# A nanobody on a bacterial DUF2642 domain: a walk through its interface

The surface covered by this nanobody is a mixed one. Two helices offer small nonpolar side chains interspersed with charged ones, and beside them run strands and a connecting loop with exposed backbone, nonpolar patches and several acidic residues. A binder here must satisfy greasy and charged neighbors at once.

The target is a DUF2642 domain-containing protein from bacteria. Everything below, structures and outcomes alike, was computed rather than measured, so whether any of these designs really binds is unknown.

Target sequence: MKKKSDMDAAVAEDPLLRGLIEALGRKVEILAFGVSYIGKLESVDIDNGLAVIVDDEDRAMIELERITSLSLISS

Starting nanobody sequence: QVQLVESGGGLAQAGGSLRLSCAASGRTDDIYLVAWFRQPPGKEREFVAAGFWSSGVTYYADSVKGRFTISRDNAKNTVYLQMNSLKPEDTAVYYCAALVRGSSPSEIDETYWGQGTQVTVSS

Co-folded model of the target and the binder:
């Protein structure tokens, strides 16, 4: 209980994790190791540290620790 | 599989209140976060509030902080959004979403969405 509560509070205070949760279902650009991933943010797997981005026929799983920037893309 | 059904939307006057409900069914034991989003007319969907299923930790978009409160009734697998001091700019279709744990270590978490409920605030 306390251990889970401490983890959840840390997620709520983490700017990247908050940004990802807030961007769910939106088109984003994620930079990871200098590579640009553009697509809809379909899900965030906090336990395994992954973001899932989809673009038409492509699906990318991006390790959260590799992300250097997250931007919303306006349509 | 998780299904989410929003209800409680409708017409309100500026300064009024509404309470939205998000009823969850299916693999509800695997839900760990429920969030509310909204899509104003002609705009992109935007974040409103989030609540962790078990711990009850919550956080809010700056535009609603102090006016909206997310809460949960564990016995009914239902999350609420209490909306007070409503403004015309709160007019939107409100969606709830759930982050649901994968059933094994090799399965990633998935996001499920409700169909939305309309909130209209007149000045």
């Amino acid at each position: 209980m306390k251990k889970k509560s401490d983890m959840d509070a840390a997620v709520a205070e983490d700017p990247l994790l908050r940004g990802l949760i807030e961007a769910l279902g939106r088109k984003v650009e994620i930079l990871a190791f200098g590579v640009s991933y553009i697509g809809k943010l379909e899900s965030v797997d906090i336990d395994n540290g992954l973001a899932v981005i989809v673009d038409d026929e492509d699906r990318a799983m991006i390790e959260l620790e590799r992300i250097t920037s997250l931007s919303l893309i306006s349509s | 599989q998780v299904q989410l059904v929003e209800s409680g939307g409708g017409l309100a006057q500026a300064g009024g209140s509404l309470r939205l409900s998000c009823a969850a069914s299916g693999r509800t034991d695997d839900i760990y976060l429920v969030a509310w989003f909204r899509q104003p007319p002609g705009k992109e969907r935007e974040f409103v509030a989030a609540g962790f299923w078990s711990s009850g930790v919550t956080y809010y978009a700056d535009s609603v902080k102090g006016r909206f409160t997310i809460s949960r009734d564990n016995a009914k697998n239902t999350v609420y959004l209490q909306m007070n001091s409503l403004k015309p700019e709160d007019t939107a279709v409100y969606y709830c979403a759930a982050l649901v744990r994968g059933s094994s270590p090799s399965e990633i978490d998935e996001t499920y969405w409700g169909q939305g409920t309309q909130v209209t605030v007149s000045s």

Residues are numbered sequentially along each chain shown, not by an antibody scheme. In the starting model, the binder's CDR2 lay along the first target helix: Phe52 against Asp8 and Val11, Ser55 and Val57 near Asp8, and Tyr59 against Ala12 and Arg18. Its CDR3 ran beside the strand from Glu42 to Asp45, while Arg101 formed a salt bridge with target Asp47. From the framework, Glu44 formed a salt bridge with target Arg26. Each variant below was built on the working design, meaning the best design so far, and compared with it.

## 1. Asp109Glu

This variant carried one CDR3 mutation, Asp109Glu, and its predicted binding was unchanged, so the starting design remained the working design. Asp109 had made backbone hydrogen bonds to target Ser43 and Asp45, with its negative charge close to Asp45 and Asp47. Glu109 kept only the backbone bond to Ser43, while its side chain gained a hydrogen bond to the backbone of Ile46. The acidic crowding persisted, which may be why the new bond brought no net gain.

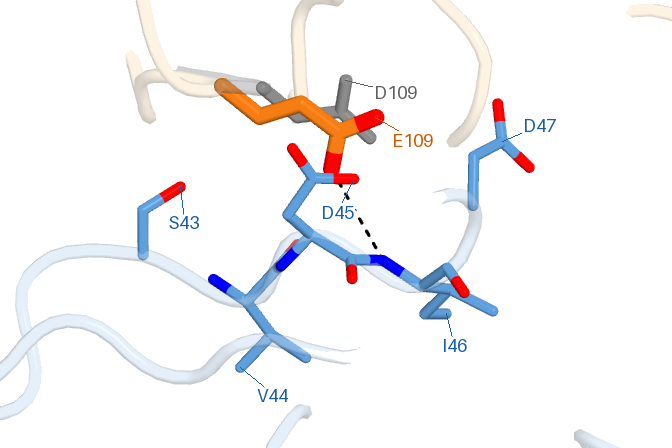
Asp109Glu in close-up, with the old side chain in gray, the new one in orange and target residues Ser43, Val44, Asp45, Ile46 and Asp47 in blue. These views use one predicted model apiece and draw its polar contacts as dashes; the description keeps to bonds found in a majority of the models.

## 2. Val57Met and Tyr59Trp

Two CDR2 mutations, Val57Met and Tyr59Trp, were made together. Predicted binding was strongly reduced, and the variant was set aside. In the working design, Val57 touched Asp8 and Ala9 on the target helix, while Tyr59 lay against Ala12 and Arg18. The model of the variant settled on no reliable placement, so there are no new contacts to compare. Both replacements are larger, and crowding is a plausible cause, though the pair cannot be separated.

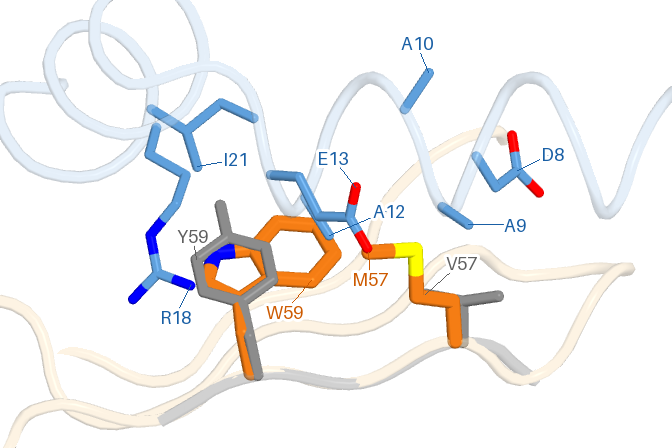
Val57Met and Tyr59Trp, laid onto the earlier design's pose, near target residues Asp8, Ala9, Ala12, Arg18 and Ile21.

## 3. Phe52Lys and Leu99Trp

Phe52Lys in CDR2 was combined with Leu99Trp in CDR3. The pair was computed to be highly unfavorable, leaving the working design in place. Phe52 had rested against target Asp8 and Val11, and Leu99 against Leu24. Again, no trustworthy placement emerged. Lysine could in principle attract Asp8, but it is a poor substitute for an aromatic ring beside Val11; that may have contributed, although the tryptophan could equally be to blame.

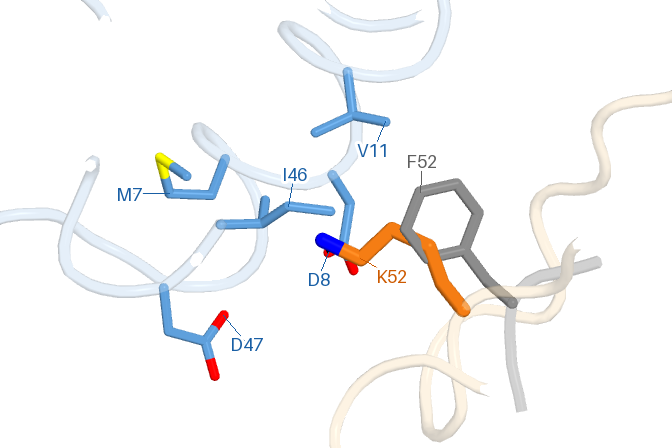
Phe52Lys in close-up, with target residues Met7, Asp8, Val11, Ile46 and Asp47.

## 4. Phe52Arg and Ile108Val

Here the mutations were Phe52Arg in CDR2 and Ile108Val in CDR3, and predicted binding fell sharply; the working design did not change. Phe52 had the same contacts as before, with Asp8 and Val11, while Ile108 sat against target Val52 and Met61. The variant's modelled position was too uncertain to read. Since valine closely resembles isoleucine, the loss of the nonpolar ring at position 52 is the likelier cause, but neither mutation was tested alone.

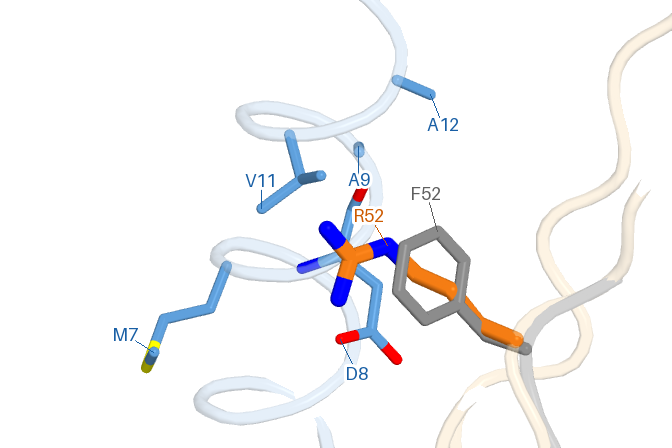
Phe52Arg, laid onto the earlier design's pose, with target residues Met7, Asp8, Ala9, Val11 and Ala12.

## 5. Ile108Gln

With the single CDR3 mutation Ile108Gln, predicted binding was unchanged, and the working design stayed. Ile108 had touched target Val52 and Met61; Gln108 kept Met61 but lost Val52. Elsewhere, the binder's Glu44 gained a hydrogen bond to the backbone of Ser75. A polar side chain seems tolerable at this position, perhaps because the new bond offset the lost nonpolar contact.

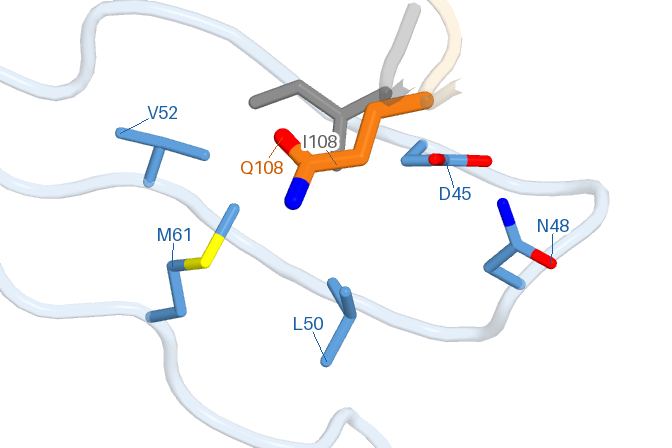
Ile108Gln in close-up, with target residues Asp45, Asn48, Leu50, Val52 and Met61.

## 6. Ile108Met

The same position then received Ile108Met. This, too, left predicted binding level with the working design, which was retained. The longer methionine kept Val52 and Met61 and reached two further target residues, Asp45 and Leu50. The wider contact brought no computed benefit, and the contacts themselves do not show why.

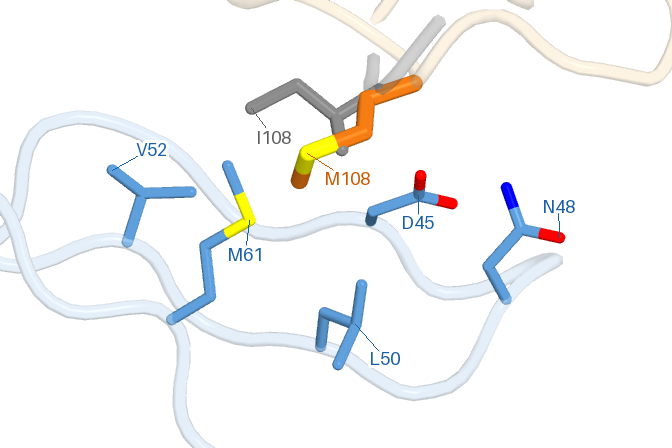
Ile108Met in close-up, with target residues Asp45, Asn48, Leu50, Val52 and Met61.

## 7. Leu99Val

Leu99Val, a lone CDR3 mutation, made no appreciable difference to predicted binding, and the working design carried on. Leu99 had lain against target Leu24. The shorter Val99 made only marginal contact with Leu24 and Val44. That so little changed suggests the original contact contributed modestly to the prediction.

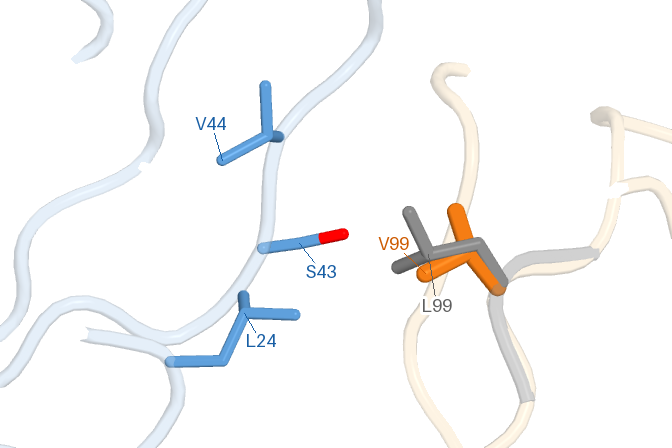
Leu99Val in close-up, with target residues Leu24, Ser43 and Val44.

## 8. Asp109Asn

Asp109Asn returned to the CDR3 position beside the acidic strand and loop. Predicted binding was improved, and this variant became the working design. Asn109 preserved the backbone hydrogen bonds to target Ser43 and Asp45 and still rested against Asp45. What disappeared was the negative charge near Asp45 and Asp47. Relief of that repulsion is the simplest inference, and it agrees with the neutral result for Asp109Glu, which kept the charge.

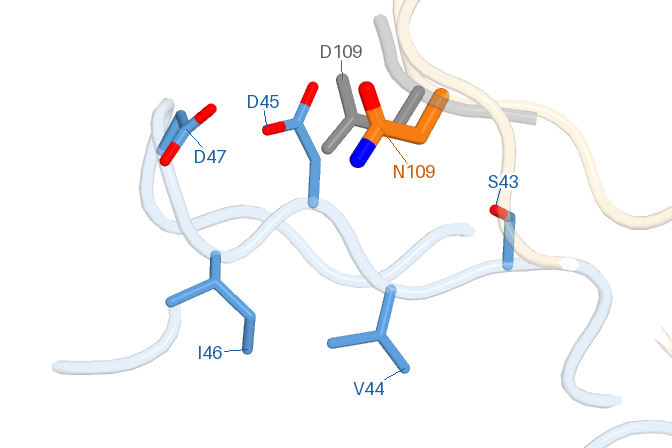
Asp109Asn in close-up, with target residues Ser43, Val44, Asp45, Ile46 and Asp47.

## 9. Ser55Leu and Tyr59His

Built on the Asn109 design, this variant paired two CDR2 mutations, Ser55Leu and Tyr59His. It was computed to be far less favorable, and was not kept. Ser55 had touched target Ser5 and Asp8 and hydrogen-bonded to Asp8; Leu55 held no stable contact. His59 kept Arg18 but lost Ala12. Nearby, Val57 shifted from Asp8 to Ala12, and the backbone hydrogen bond from Tyr60 to Arg18 vanished. Leucine cannot replace serine's hydrogen bond to Asp8, a likely part of the loss, but the two mutations' shares are unknown.

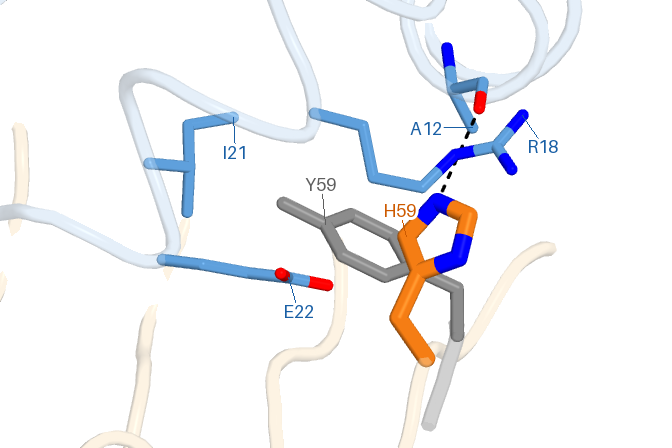
Tyr59His in close-up, with target residues Ala12, Arg18, Ile21 and Glu22.

## 10. Thr111Gln

Late in CDR3, Thr111Gln reduced predicted binding, so the working design was unaltered. Thr111 had hydrogen-bonded through its side chain to the backbone of target Glu42, and also to Ser43. Gln111 kept the first bond and lay against Glu42, but lost the second. Asn109 gained a hydrogen bond to the backbone of Val44, while Tyr32 lost its own bond there. The missing link to Ser43 is a plausible reason for the decline.

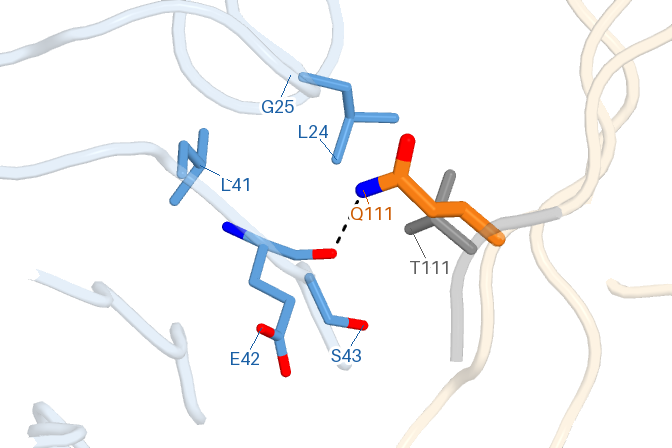
Thr111Gln in close-up, with target residues Leu24, Gly25, Leu41, Glu42 and Ser43.

## 11. Leu99Arg and Ile108Tyr

Two CDR3 mutations, Leu99Arg and Ile108Tyr, were introduced together, with a large predicted loss of binding. The working design was kept. In it, Leu99 lay against target Leu24, and Ile108 against Leu50, Val52 and Met61. The variant had no dependable modelled placement. Placing a charged arginine beside nonpolar Leu24 is an unpromising match, though the bulkier tyrosine may also have mattered.

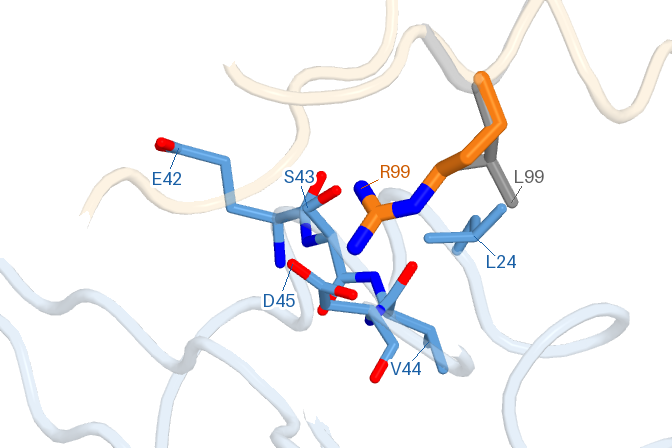
Leu99Arg, laid onto the earlier design's pose, with target residues Leu24, Glu42, Ser43, Val44 and Asp45.

## 12. Leu99Phe and Glu110Ala

Leu99Phe and Glu110Ala, again both in CDR3, gave another steep drop in predicted binding, and the working design stood. Leu99 had contacted target Leu24, whereas Glu110 had only grazed Ser43. No reliable pose was obtained for the variant. The earlier contacts do not explain so large a loss, nor do they show which mutation caused it.

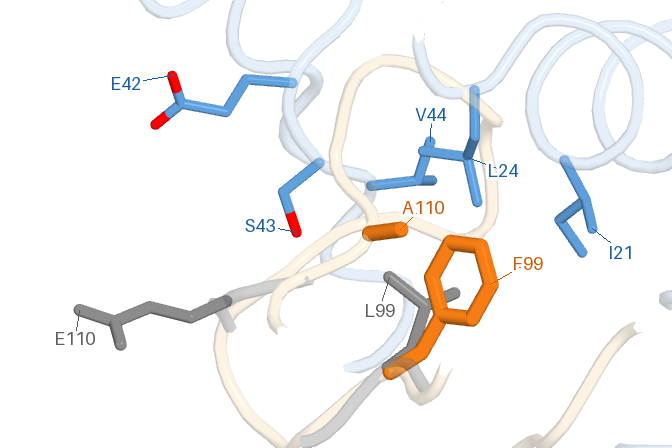
Leu99Phe and Glu110Ala, laid onto the earlier design's pose, with target residues Ile21, Leu24, Glu42, Ser43 and Val44.

## 13. Thr111Asn

Thr111Asn was computed to be unfavorable, and the working design was left alone. Asn111 lay against target Ser43 and hydrogen-bonded to the backbone of Val44, giving up threonine's bonds to Glu42 and Ser43. Tyr32 gained a bond to the backbone of Ile46, but Asn109 lost its backbone bond to Ser43. As with glutamine, the polar replacement did not reproduce threonine's pair of bonds, which may account for the reduction.

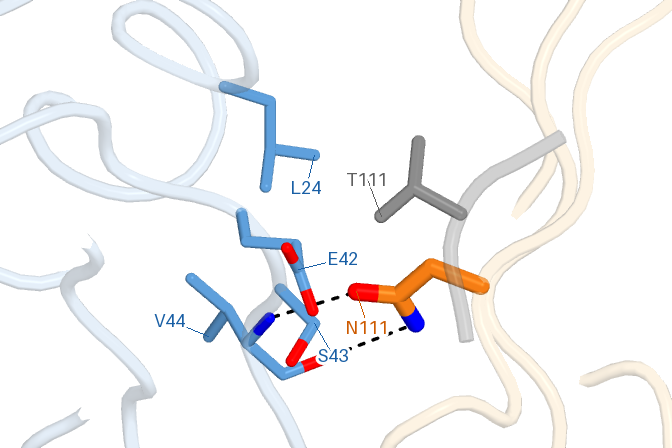
Thr111Asn in close-up, with target residues Leu24, Glu42, Ser43 and Val44.

## 14. Tyr59Phe and Ile108Pro

Tyr59Phe in CDR2 was joined by Ile108Pro in CDR3. Together they improved predicted binding, and the variant became the new working design. Phe59 kept the contacts with target Ala12 and Arg18 and added Ile21. Pro108 retained Val52 and Met61 but gave up Leu50. A fully nonpolar ring suits Ile21, which may have helped, yet the gain belongs to the pair because neither mutation was isolated.

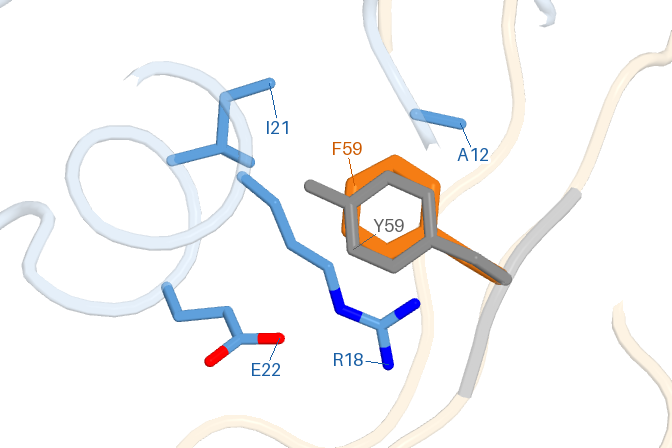
Tyr59Phe in close-up, with target residues Ala12, Arg18, Ile21 and Glu22.

## 15. Tyr32Gln

In CDR1, the single mutation Tyr32Gln improved predicted binding and was carried into the working design. Tyr32 had touched target Ile46 and hydrogen-bonded to the backbone of Val44. Gln32 still touched Ile46, but exchanged that bond for one to Asp47. Around it, Leu99 moved from Leu24 to Ile46, and Asn109 came to rest against Val44. A neutral, polar side chain is a sensible partner for acidic Asp47, a likely contributor to the gain.

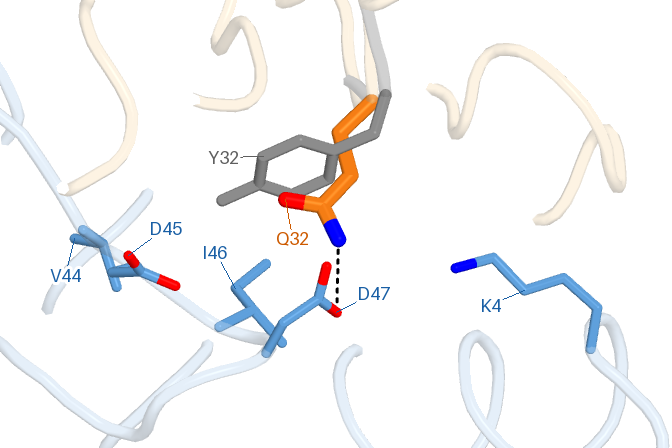
Tyr32Gln in close-up, with target residues Lys4, Val44, Asp45, Ile46 and Asp47.

## 16. Phe59Asn and Leu99Ile

The next variant combined Phe59Asn in CDR2 with Leu99Ile in CDR3. Predicted binding was greatly reduced; the working design was retained. Asn59 hydrogen-bonded to target Arg18 but lost Ala12 and Ile21. Ile99 touched Leu24 instead of Ile46. Phe37 likewise swapped Glu22 for Leu24, Asn109 left Val44, and Glu110 lost a backbone bond to Ser43. Losing the nonpolar ring at position 59 probably hurt, but the mutations were not separated.

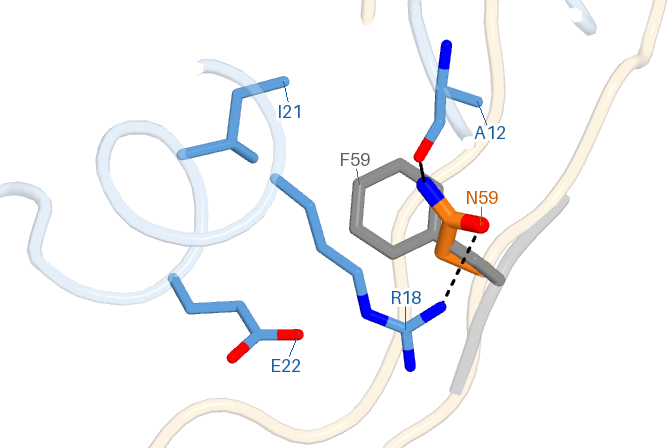
Phe59Asn in close-up, with target residues Ala12, Arg18, Ile21 and Glu22.

## 17. Ser55Lys

Ser55Lys, made alone in CDR2, reduced predicted binding and did not enter the working design. Although lysine's positive charge might seem suited to target Asp8, Lys55 held no lasting contact, and serine's touches on Ser5 and Asp8 were lost. Neighboring Ser54 picked up a hydrogen bond to Asp8, while Phe37 lost Glu22. The small serine apparently fits here better than a long, flexible chain.

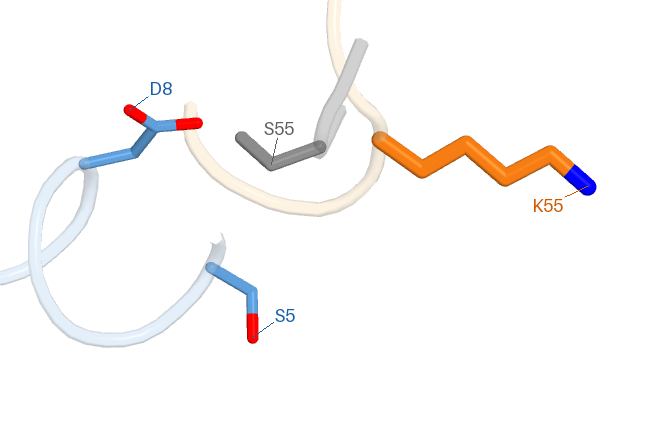
Ser55Lys in close-up, with target residues Ser5 and Asp8.

## 18. Pro108Ile and Thr111Asp

Pro108Ile and Thr111Asp, both in CDR3, were computed to be strongly unfavorable together, so the working design was unchanged. Ile108 touched the same target residues as Pro108: Asp45, Val52 and Met61. Asp111, however, hardly met Glu42 and Ser43, where threonine had hydrogen-bonded. Gln32, Phe37 and Asn109 also lost contacts, with Ile46, Glu22 and Val44 respectively. A negative charge near Glu42 is a likely problem, though the pair was not split.

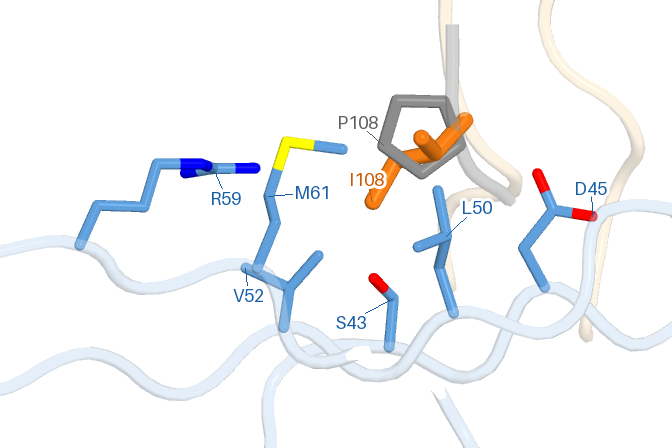
Pro108Ile in close-up, with target residues Ser43, Asp45, Leu50, Val52, Arg59 and Met61.

## The final design

The best design overall was the variant from section 15. It carried Tyr32Gln, Tyr59Phe, Ile108Pro and Asp109Asn, and its predicted binding was far better than that of the starting design.

Final nanobody sequence: QVQLVESGGGLAQAGGSLRLSCAASGRTDDIQLVAWFRQPPGKEREFVAAGFWSSGVTFYADSVKGRFTISRDNAKNTVYLQMNSLKPEDTAVYYCAALVRGSSPSEPNETYWGQGTQVTVSS

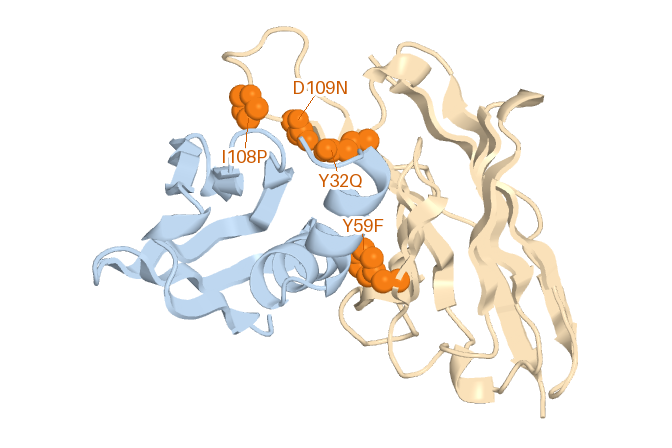
The whole final complex, with the target in pale blue, the binder in pale orange and the side chains that differ from the start as orange spheres.

## What this target wants from a binder

Along the target's first helix, the predictions favored a small serine at binder position 55, where it could hydrogen-bond to Asp8; lysine alone was worse, and leucine failed in a pair. Position 59 appeared to want a nonpolar aromatic ring against Ala12, Arg18 and Ile21. Phenylalanine succeeded there, while tryptophan, histidine and asparagine all appeared in poor variants, though every one of these was tested with a second mutation. Phe52 is best kept: both positively charged replacements accompanied large losses, again in pairs.

Facing the strand and loop, the clearest lesson was charge. Next to Asp45 and Asp47, neutral asparagine at position 109 was favored over either acid, and glutamine at position 32 did well beside Asp47. At position 111, threonine, bonded to Glu42 and Ser43, outperformed glutamine and asparagine; aspartate also fared badly, but only in a pair.

Other positions were more forgiving or less clear. Position 108 tolerated isoleucine, glutamine and methionine equally, and proline's benefit remains tied to Phe59. Position 99 accepted leucine or valine, while larger or charged replacements appeared only in failing pairs. The framework contacts, including the salt bridge from Glu44 to Arg26, and the Arg101 bridge to Asp47 were never varied, so their importance is inferred from the model alone. In short, the predictions favor nonpolar rings against the helices, compact hydrogen-bonding side chains at positions 55 and 111, and no added negative charge near the acidic strand and loop.